The target is a thioredoxin-like fold domain-containing protein from Thermodesulfobacteriaceae, and the sequence shown may be one domain of it. The binding site combines a helix with strands and loops, and the binder is a nanobody.

Target sequence: MQRFVKVFGTGCLKCETLYENVKKAAQELGIEVFIEKVQDIKQMALFGVLKTPGLWIDGQLVSQGELLSVEDVKKLLSK

Starting nanobody: QVQLQESGGGLVQAGGSLRLSCAASGSISDIDIVTWYRQAPGKQREWVATMRGSVIKVYASSVEGRFTLSRDNAKNTVYLQMNSLKPEDTAVYYCNLATRRRAYWGQGTQVTVSS

A model of the two together, with the target as the first chain:
Amino acid sequence: MQRFVKVFGTGCLKCETLYENVKKAAQELGIEVFIEKVQDIKQMALFGVLKTPGLWIDGQLVSQGELLSVEDVKKLLSK
Amino acid sequence: QVQLQESGGGLVQAGGSLRLSCAASGSISDIDIVTWYRQAPGKQREWVATMRGSVIKVYASSVEGRFTLSRDNAKNTVYLQMNSLKPEDTAVYYCNLATRRRAYWGQGTQVTVSS
């Protein structure tokens, strides 16, 4: 089963790093993910993202305003 | 498991209209997020529009005012109404439906807008 992950951000360094951390977390867990970078302000508002970077997994905004480590993301993808 | 099938694409002249459909093999009443993407040859897939629930809709600036999302839960189908089409709207269009636990992709439908 493929997980659907959204990384919200306007191209900042933290946002790019979070994107790479999600990729690495999925690889380490051996799971398939589709990861979308979301830079559109209207989408951020729709999803309740007030601070970037934001992380959304399969219908839930699980984090915003923080750069999660690979291990943090692995825990969230394992739930 | 839900399987998605896009349809309604085709060749249309600039200024014309098409309605894309994304038909699901099962109930879509639990689908919270509906998103359409498009991908032109040689380009990365780009976001077109997103609907949360049945009411809250946002569109990419390039399509706002011309495209409209809707859904019909009785028919297990979501729609993208595309009006005032332009050659730059030419792409393969994909629907994506997400629950709180899973996302489903269609295989795409080609839209070609001629001048």

Numbering runs sequentially along each chain, without an antibody numbering scheme. Every structure here is predicted, and every binding outcome is inferred from those structures, not measured.

On the target, the helix presents K42, Q43, L46 and F47, the strands present F4, K6, F34, E36, W56 and Q60, and loops supply D40, G48, D58 and G59. The nanobody's CDR1 and CDR2 start against the helix, while CDR3 and parts of the framework meet the strands. Each candidate is built on, and compared with, the working design, the best so far. All replacements are in the nanobody.

The first candidate combines Y59→W in CDR2 with R100→Q in CDR3, and predicted affinity is about unchanged. Position 59 hydrogen-bonds to target K42 through its backbone, which tryptophan does equally well. Glutamine, like arginine, only grazes target D58, G59 and Q60. Neither replacement is kept.

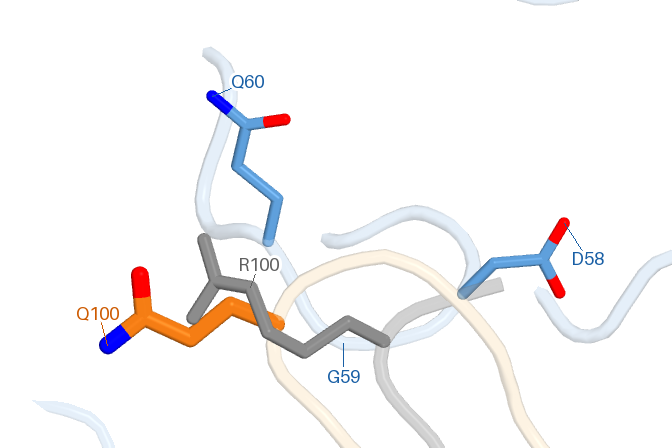
R100→Q beside target D58, G59 and Q60, with the old side chain gray, the new one orange and target residues blue. Only one of the repeated predictions is pictured each time, with dashes for its possible hydrogen bonds; the discussion ignores those that don't recur across predictions.

With R100→H and A103→V, both in CDR3, predicted binding is stronger. Alanine scarcely reached target F4, whereas valine packs against F4, W56 and D58, plausibly because its branched side chain fills space beside the aromatic rings. The backbone of H100 also gains a hydrogen bond to target Q60, although nanobody N96 loses its packing on F4. Either replacement could be responsible, and this pair enters the working design.

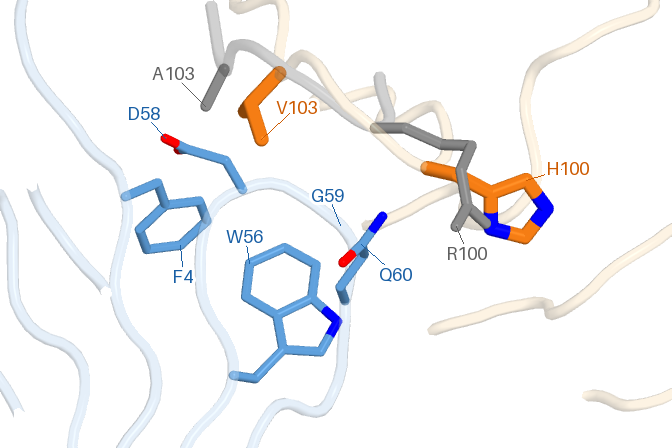
A103→V and R100→H with target F4, W56, D58, G59 and Q60.

The CDR2 pair I56→R and Y59→F is predicted to stabilize the complex. Arginine rests against target L46 as isoleucine did, and phenylalanine keeps the backbone bond to target K42. Elsewhere, nanobody R45 leaves target F34 and nanobody V58 leaves target L46, so the contacts do not explain the gain. Both replacements are carried forward.

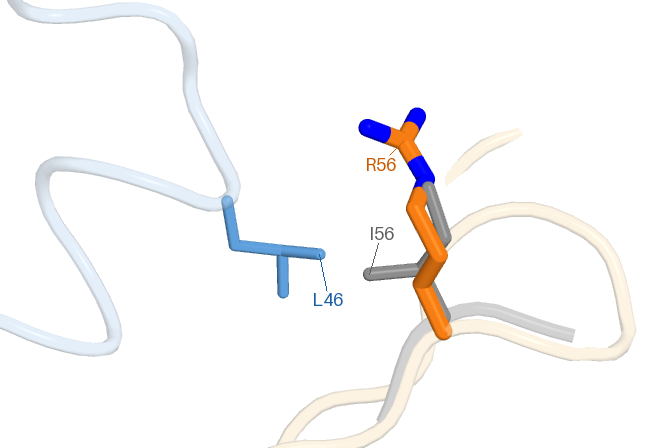
I56→R beside target L46.

Predicted affinity falls sharply with R56→D and V103→A. The short aspartate hardly reaches target L46. Alanine keeps target F4 but gives up W56 and D58, and nanobody H100 loses its bond to target Q60. Thinner packing at both sites probably contributes, and the working design stands.

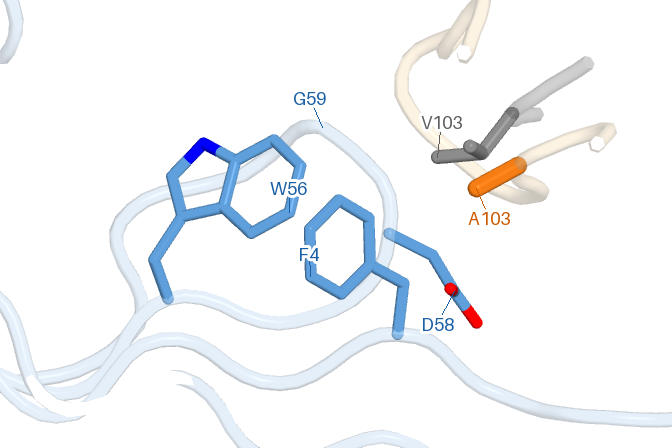
V103→A with target F4, W56, D58 and G59.

A candidate carrying V58→Q and N96→F is much less likely to bind, by the model. No reliable pose emerges, so its contacts cannot be read. Valine had packed on target K42 and Q43, and asparagine on target F4; larger side chains may crowd either spot.

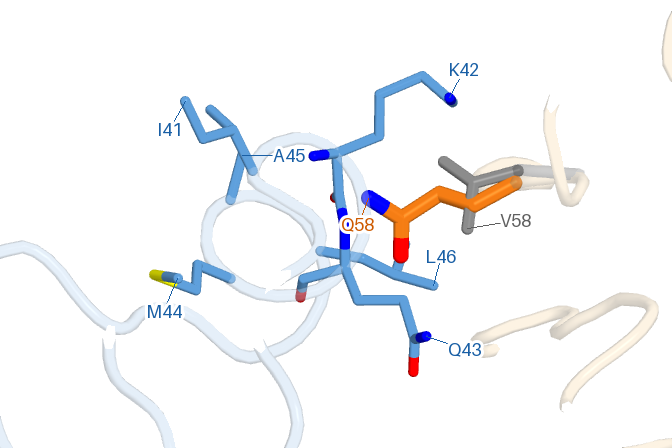
V58→Q overlaid on the working design's pose, beside target I41 to L46.

When I33→L in CDR1 accompanies T50→S in CDR2, the modelled interaction gets weaker. Leucine keeps target F47 but trades W56 for L46. Threonine had packed on target L46 and F47, while serine only brushes Q43 and L46. The missing methyl group may leave this hydrophobic patch less well covered.

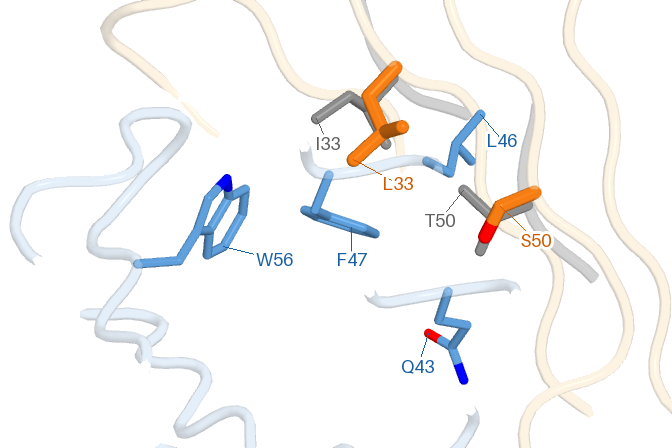
I33→L and T50→S with target Q43, L46, F47 and W56.

R52→W with H100→N is predicted to destabilize the complex greatly, and the model finds no dependable placement. Arginine had both packed on target L46 and hydrogen-bonded to its backbone, a dual role that a rigid indole may be unable to fill. Histidine had made the backbone bond to target Q60, so the change there could also matter.

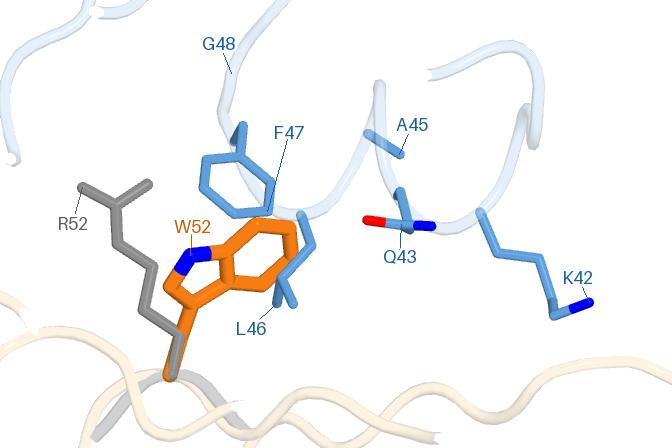
R52→W overlaid on the working design's pose, near target K42, Q43 and A45 to G48.

Pairing I33→L with T99→K in CDR3 makes predicted binding weaker. Leucine holds target F47 but loses W56, while lysine stays as marginal to target D58 and G59 as threonine was. Nanobody H100 now leans on target Q60 without its hydrogen bond. These small losses may account for the decline.

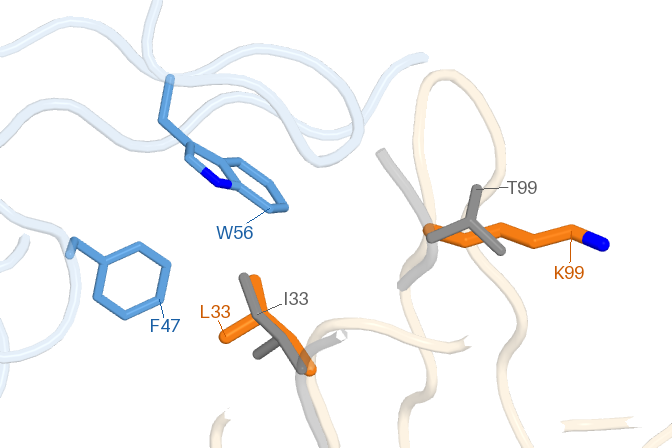
Position 33 in the I33→L, T99→K candidate, with target F47 and W56.

For T50→I and R101→L, predicted affinity holds roughly steady. Isoleucine, branched like threonine, retains target L46 and F47 and adds Q43, while CDR3 position 101 remains peripheral to target D58 and Q60. Nanobody R56 gains a hydrogen bond to the backbone of target A45, but nanobody I33 loses target W56. Gains and losses may cancel, and the pair is not adopted.

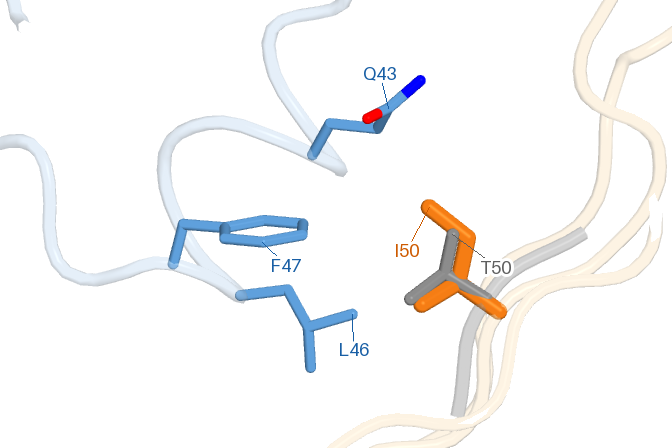
T50→I with target Q43, L46 and F47.

The modelled interaction gets much weaker with T99→S and V103→E. Serine stays at the fringe, near target G59. Glutamate looks productive, forming a salt bridge with target K6 and hydrogen bonds to target W56 and the G59 backbone. However, valine's packing on W56 disappears, and nanobody A98, H100 and W105 lose their holds on target W56, Q60 and F34, respectively. Placing a charge between aromatic rings and the acidic D58 may cost more than the new bonds repay.

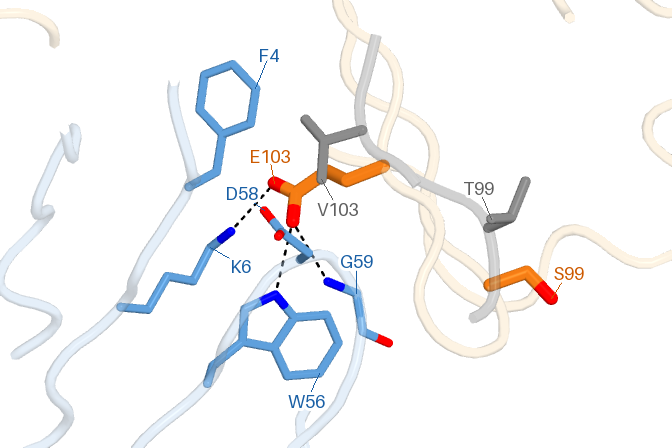
V103→E and T99→S with target F4, K6, W56, D58 and G59.

With I31→V in CDR1 and V55→T in CDR2, predicted affinity rises. Neither position has a persistent target contact before or after, so any effect is presumably indirect, perhaps through loop shape. The working design takes both replacements.

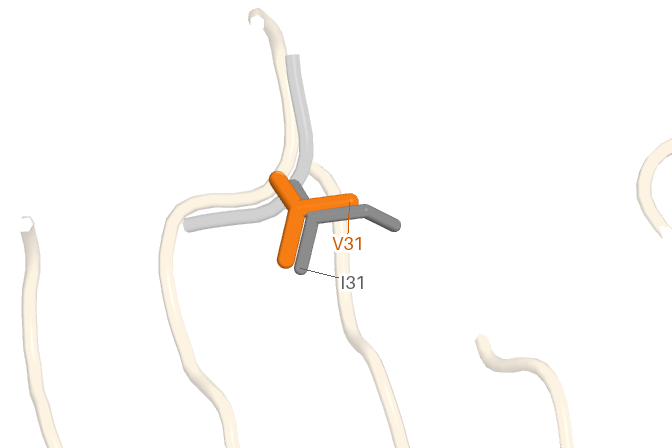
I31→V, with no target residue close enough to be drawn.

R56→L and H100→R yield a candidate that is less likely to bind, by the model. Leucine makes only glancing contact with target L46, where arginine's longer chain had packed. R100 preserves the backbone bond to target Q60, so that bond does not require histidine. Reduced contact at position 56 is a possible cause, though it is not isolated.

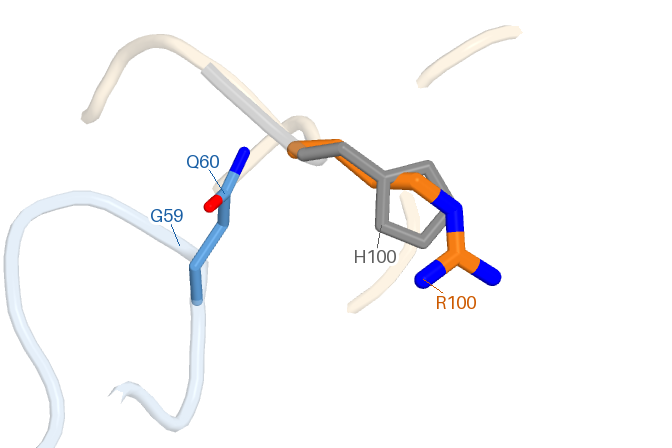
H100→R beside target G59 and Q60.

Predicted binding is far weaker after I33→D and R101→G. Aspartate still lies against target F47, but a carboxylate is a poor partner for a nonpolar ring. Glycine, which drops a faint contact with target Q60, may loosen CDR3. Nanobody T50 also loses target F47, and nanobody H100 loses its bond to Q60.

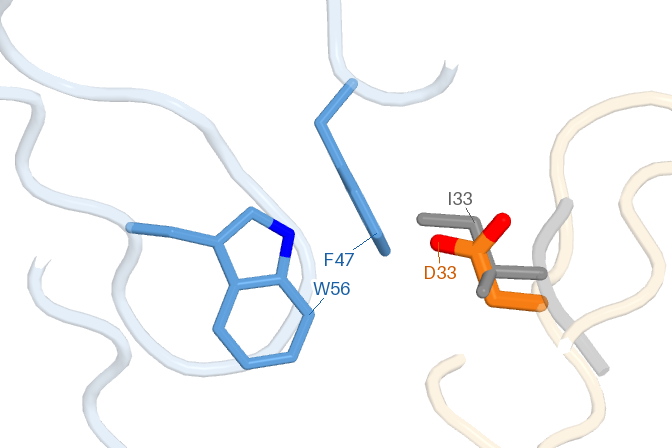
I33→D with target F47 and W56.

Combining V58→S with F59→Q is predicted to destabilize the complex considerably. Serine merely skims target K42 and Q43, where valine had packed. Glutamine keeps the backbone bond to K42, so the visible loss is at position 58, although removing the neighboring aromatic ring may matter too.

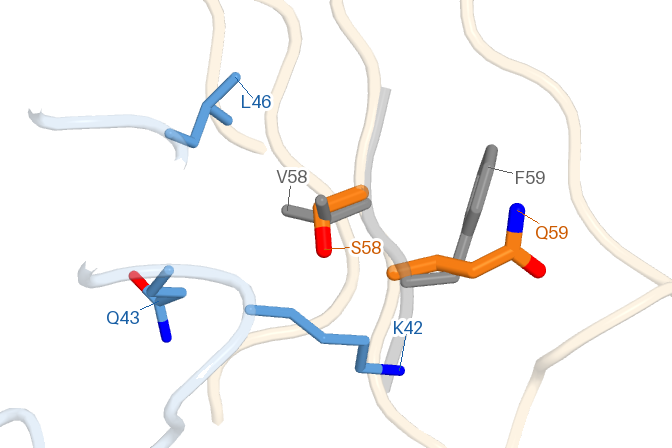
V58→S and F59→Q with target K42, Q43 and L46.

With V58→W and H100→T, predicted affinity falls steeply and no trustworthy pose remains. Tryptophan may be too bulky for valine's place against target K42 and Q43. Threonine could also disturb the backbone that bonded to target Q60.

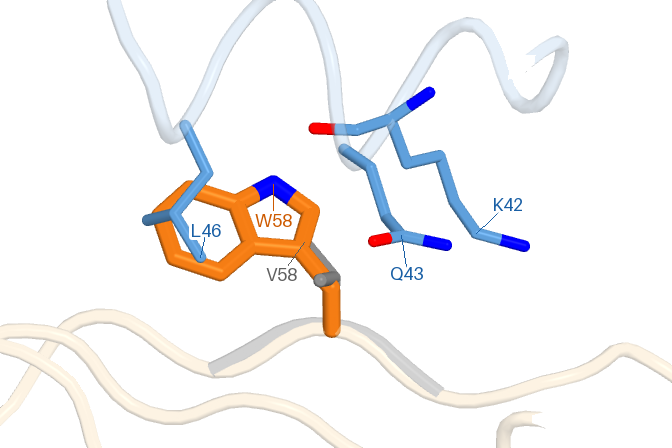
V58→W overlaid on the working design's pose, near target K42, Q43 and L46.

I33→P and F59→L make the modelled interaction much weaker. Locally little seems amiss: proline packs on target F47 and adds W56, and leucine keeps the backbone bond to target K42. Yet nanobody V103 loses target W56 and nanobody H100 loses its bond to target Q60. Proline's constrained backbone may shift the neighboring loops.

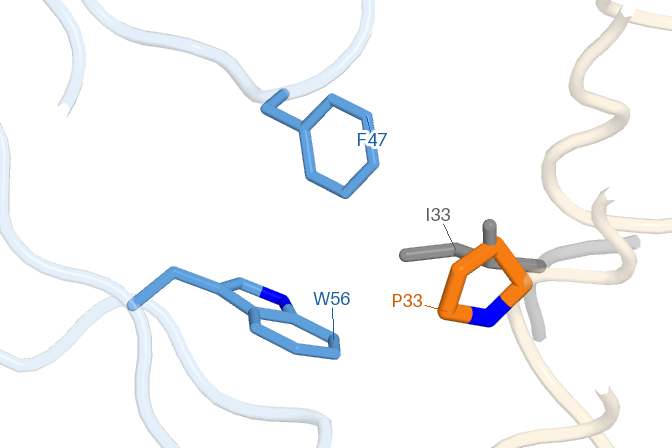
I33→P with target F47 and W56.

The candidate with I33→L and R102→F is far less likely to bind, by the model. Leucine packs on target F47 and now W56, but nanobody T50 loses F47. In CDR3, R102 had a backbone-to-backbone hydrogen bond with target D58, which phenylalanine only grazes. Losing that anchor may explain why the drop exceeds those of the earlier L33 candidates.

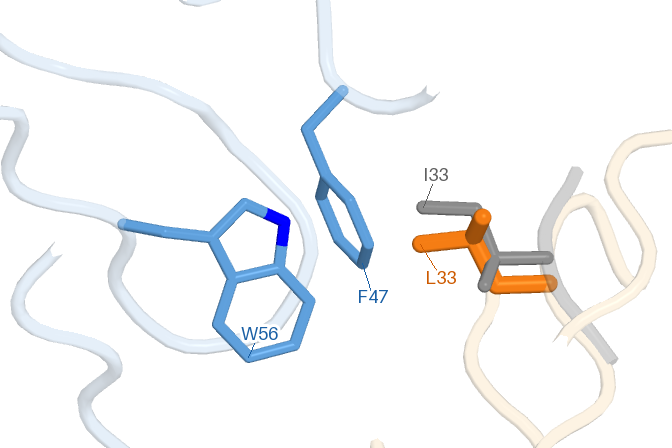
Position 33 in the I33→L, R102→F candidate, with target F47 and W56.

Predicted affinity falls a long way when V58→Q is joined by V103→Y, and the pose is unresolved. Both valines had packed closely, one on target K42 and Q43, the other on target F4, W56 and D58. Either site may lack room for a larger residue.

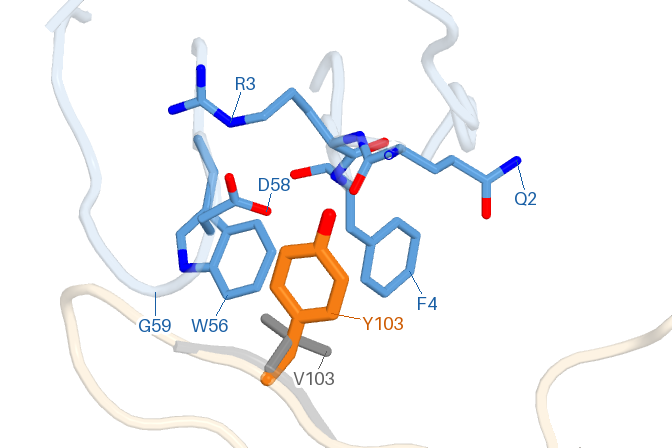
V103→Y overlaid on the working design's pose, near target Q2, R3, F4, W56, D58 and G59.

N96→M with R101→K gives much weaker predicted binding, without a credible pose. Asparagine had only light contact with target F4, and arginine with target D58 and Q60, so those contacts do not explain the result. Since both candidates altering N96 lose their pose, it may help organize CDR3.

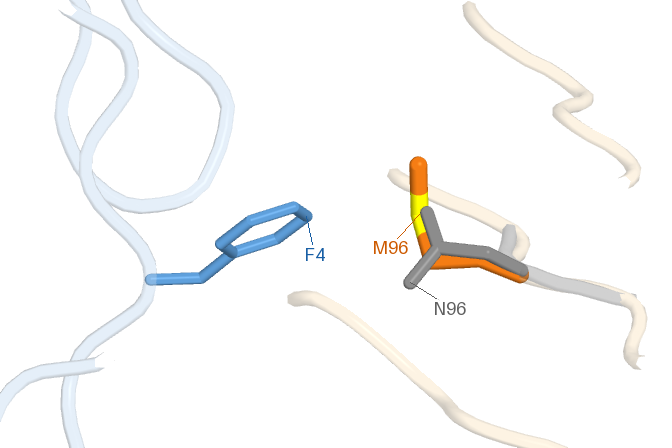
N96→M overlaid on the working design's pose, beside target F4.

The best design overall carries I31→V, V55→T, I56→R, Y59→F, R100→H and A103→V. Its predicted binding is far stronger than the starting nanobody's, and its interface is modelled with confidence.

Final nanobody: QVQLQESGGGLVQAGGSLRLSCAASGSISDVDIVTWYRQAPGKQREWVATMRGSTRKVFASSVEGRFTLSRDNAKNTVYLQMNSLKPEDTAVYYCNLATHRRVYWGQGTQVTVSS

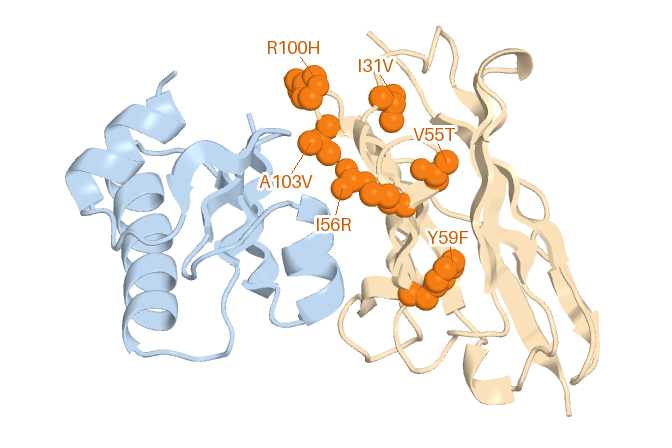
The final complex, with the target pale blue, the binder pale orange and side chains that differ from the start as orange spheres.

Because replacements come in pairs, preferences at single positions remain inferences. The predictions favor covering two hydrophobic patches on this target. At target L46 and F47, they favor isoleucine at nanobody position 33, a branched threonine or isoleucine at 50, and long arginines at 52 and 56. At target F4 and W56, they favor a compact valine at 103, supported by nanobody A98 and W105. Valine also suits position 58, against target K42 and Q43, with an aromatic residue at 59.

Around these patches, the favored design keeps backbone hydrogen bonds from nanobody F59, H100 and R102 to target K42, Q60 and D58, respectively. Its framework adds a salt bridge from E64 to target K42, hydrogen bonds from Y37 to target K6 and E36, and packing of W47 on target D40 and Q43. The predictions discourage acidic residues at nanobody positions 33, 56 and 103, larger or smaller substitutes for the valines at 58 and 103, bulky replacements for N96, and extra polar bonds gained at the expense of hydrophobic packing.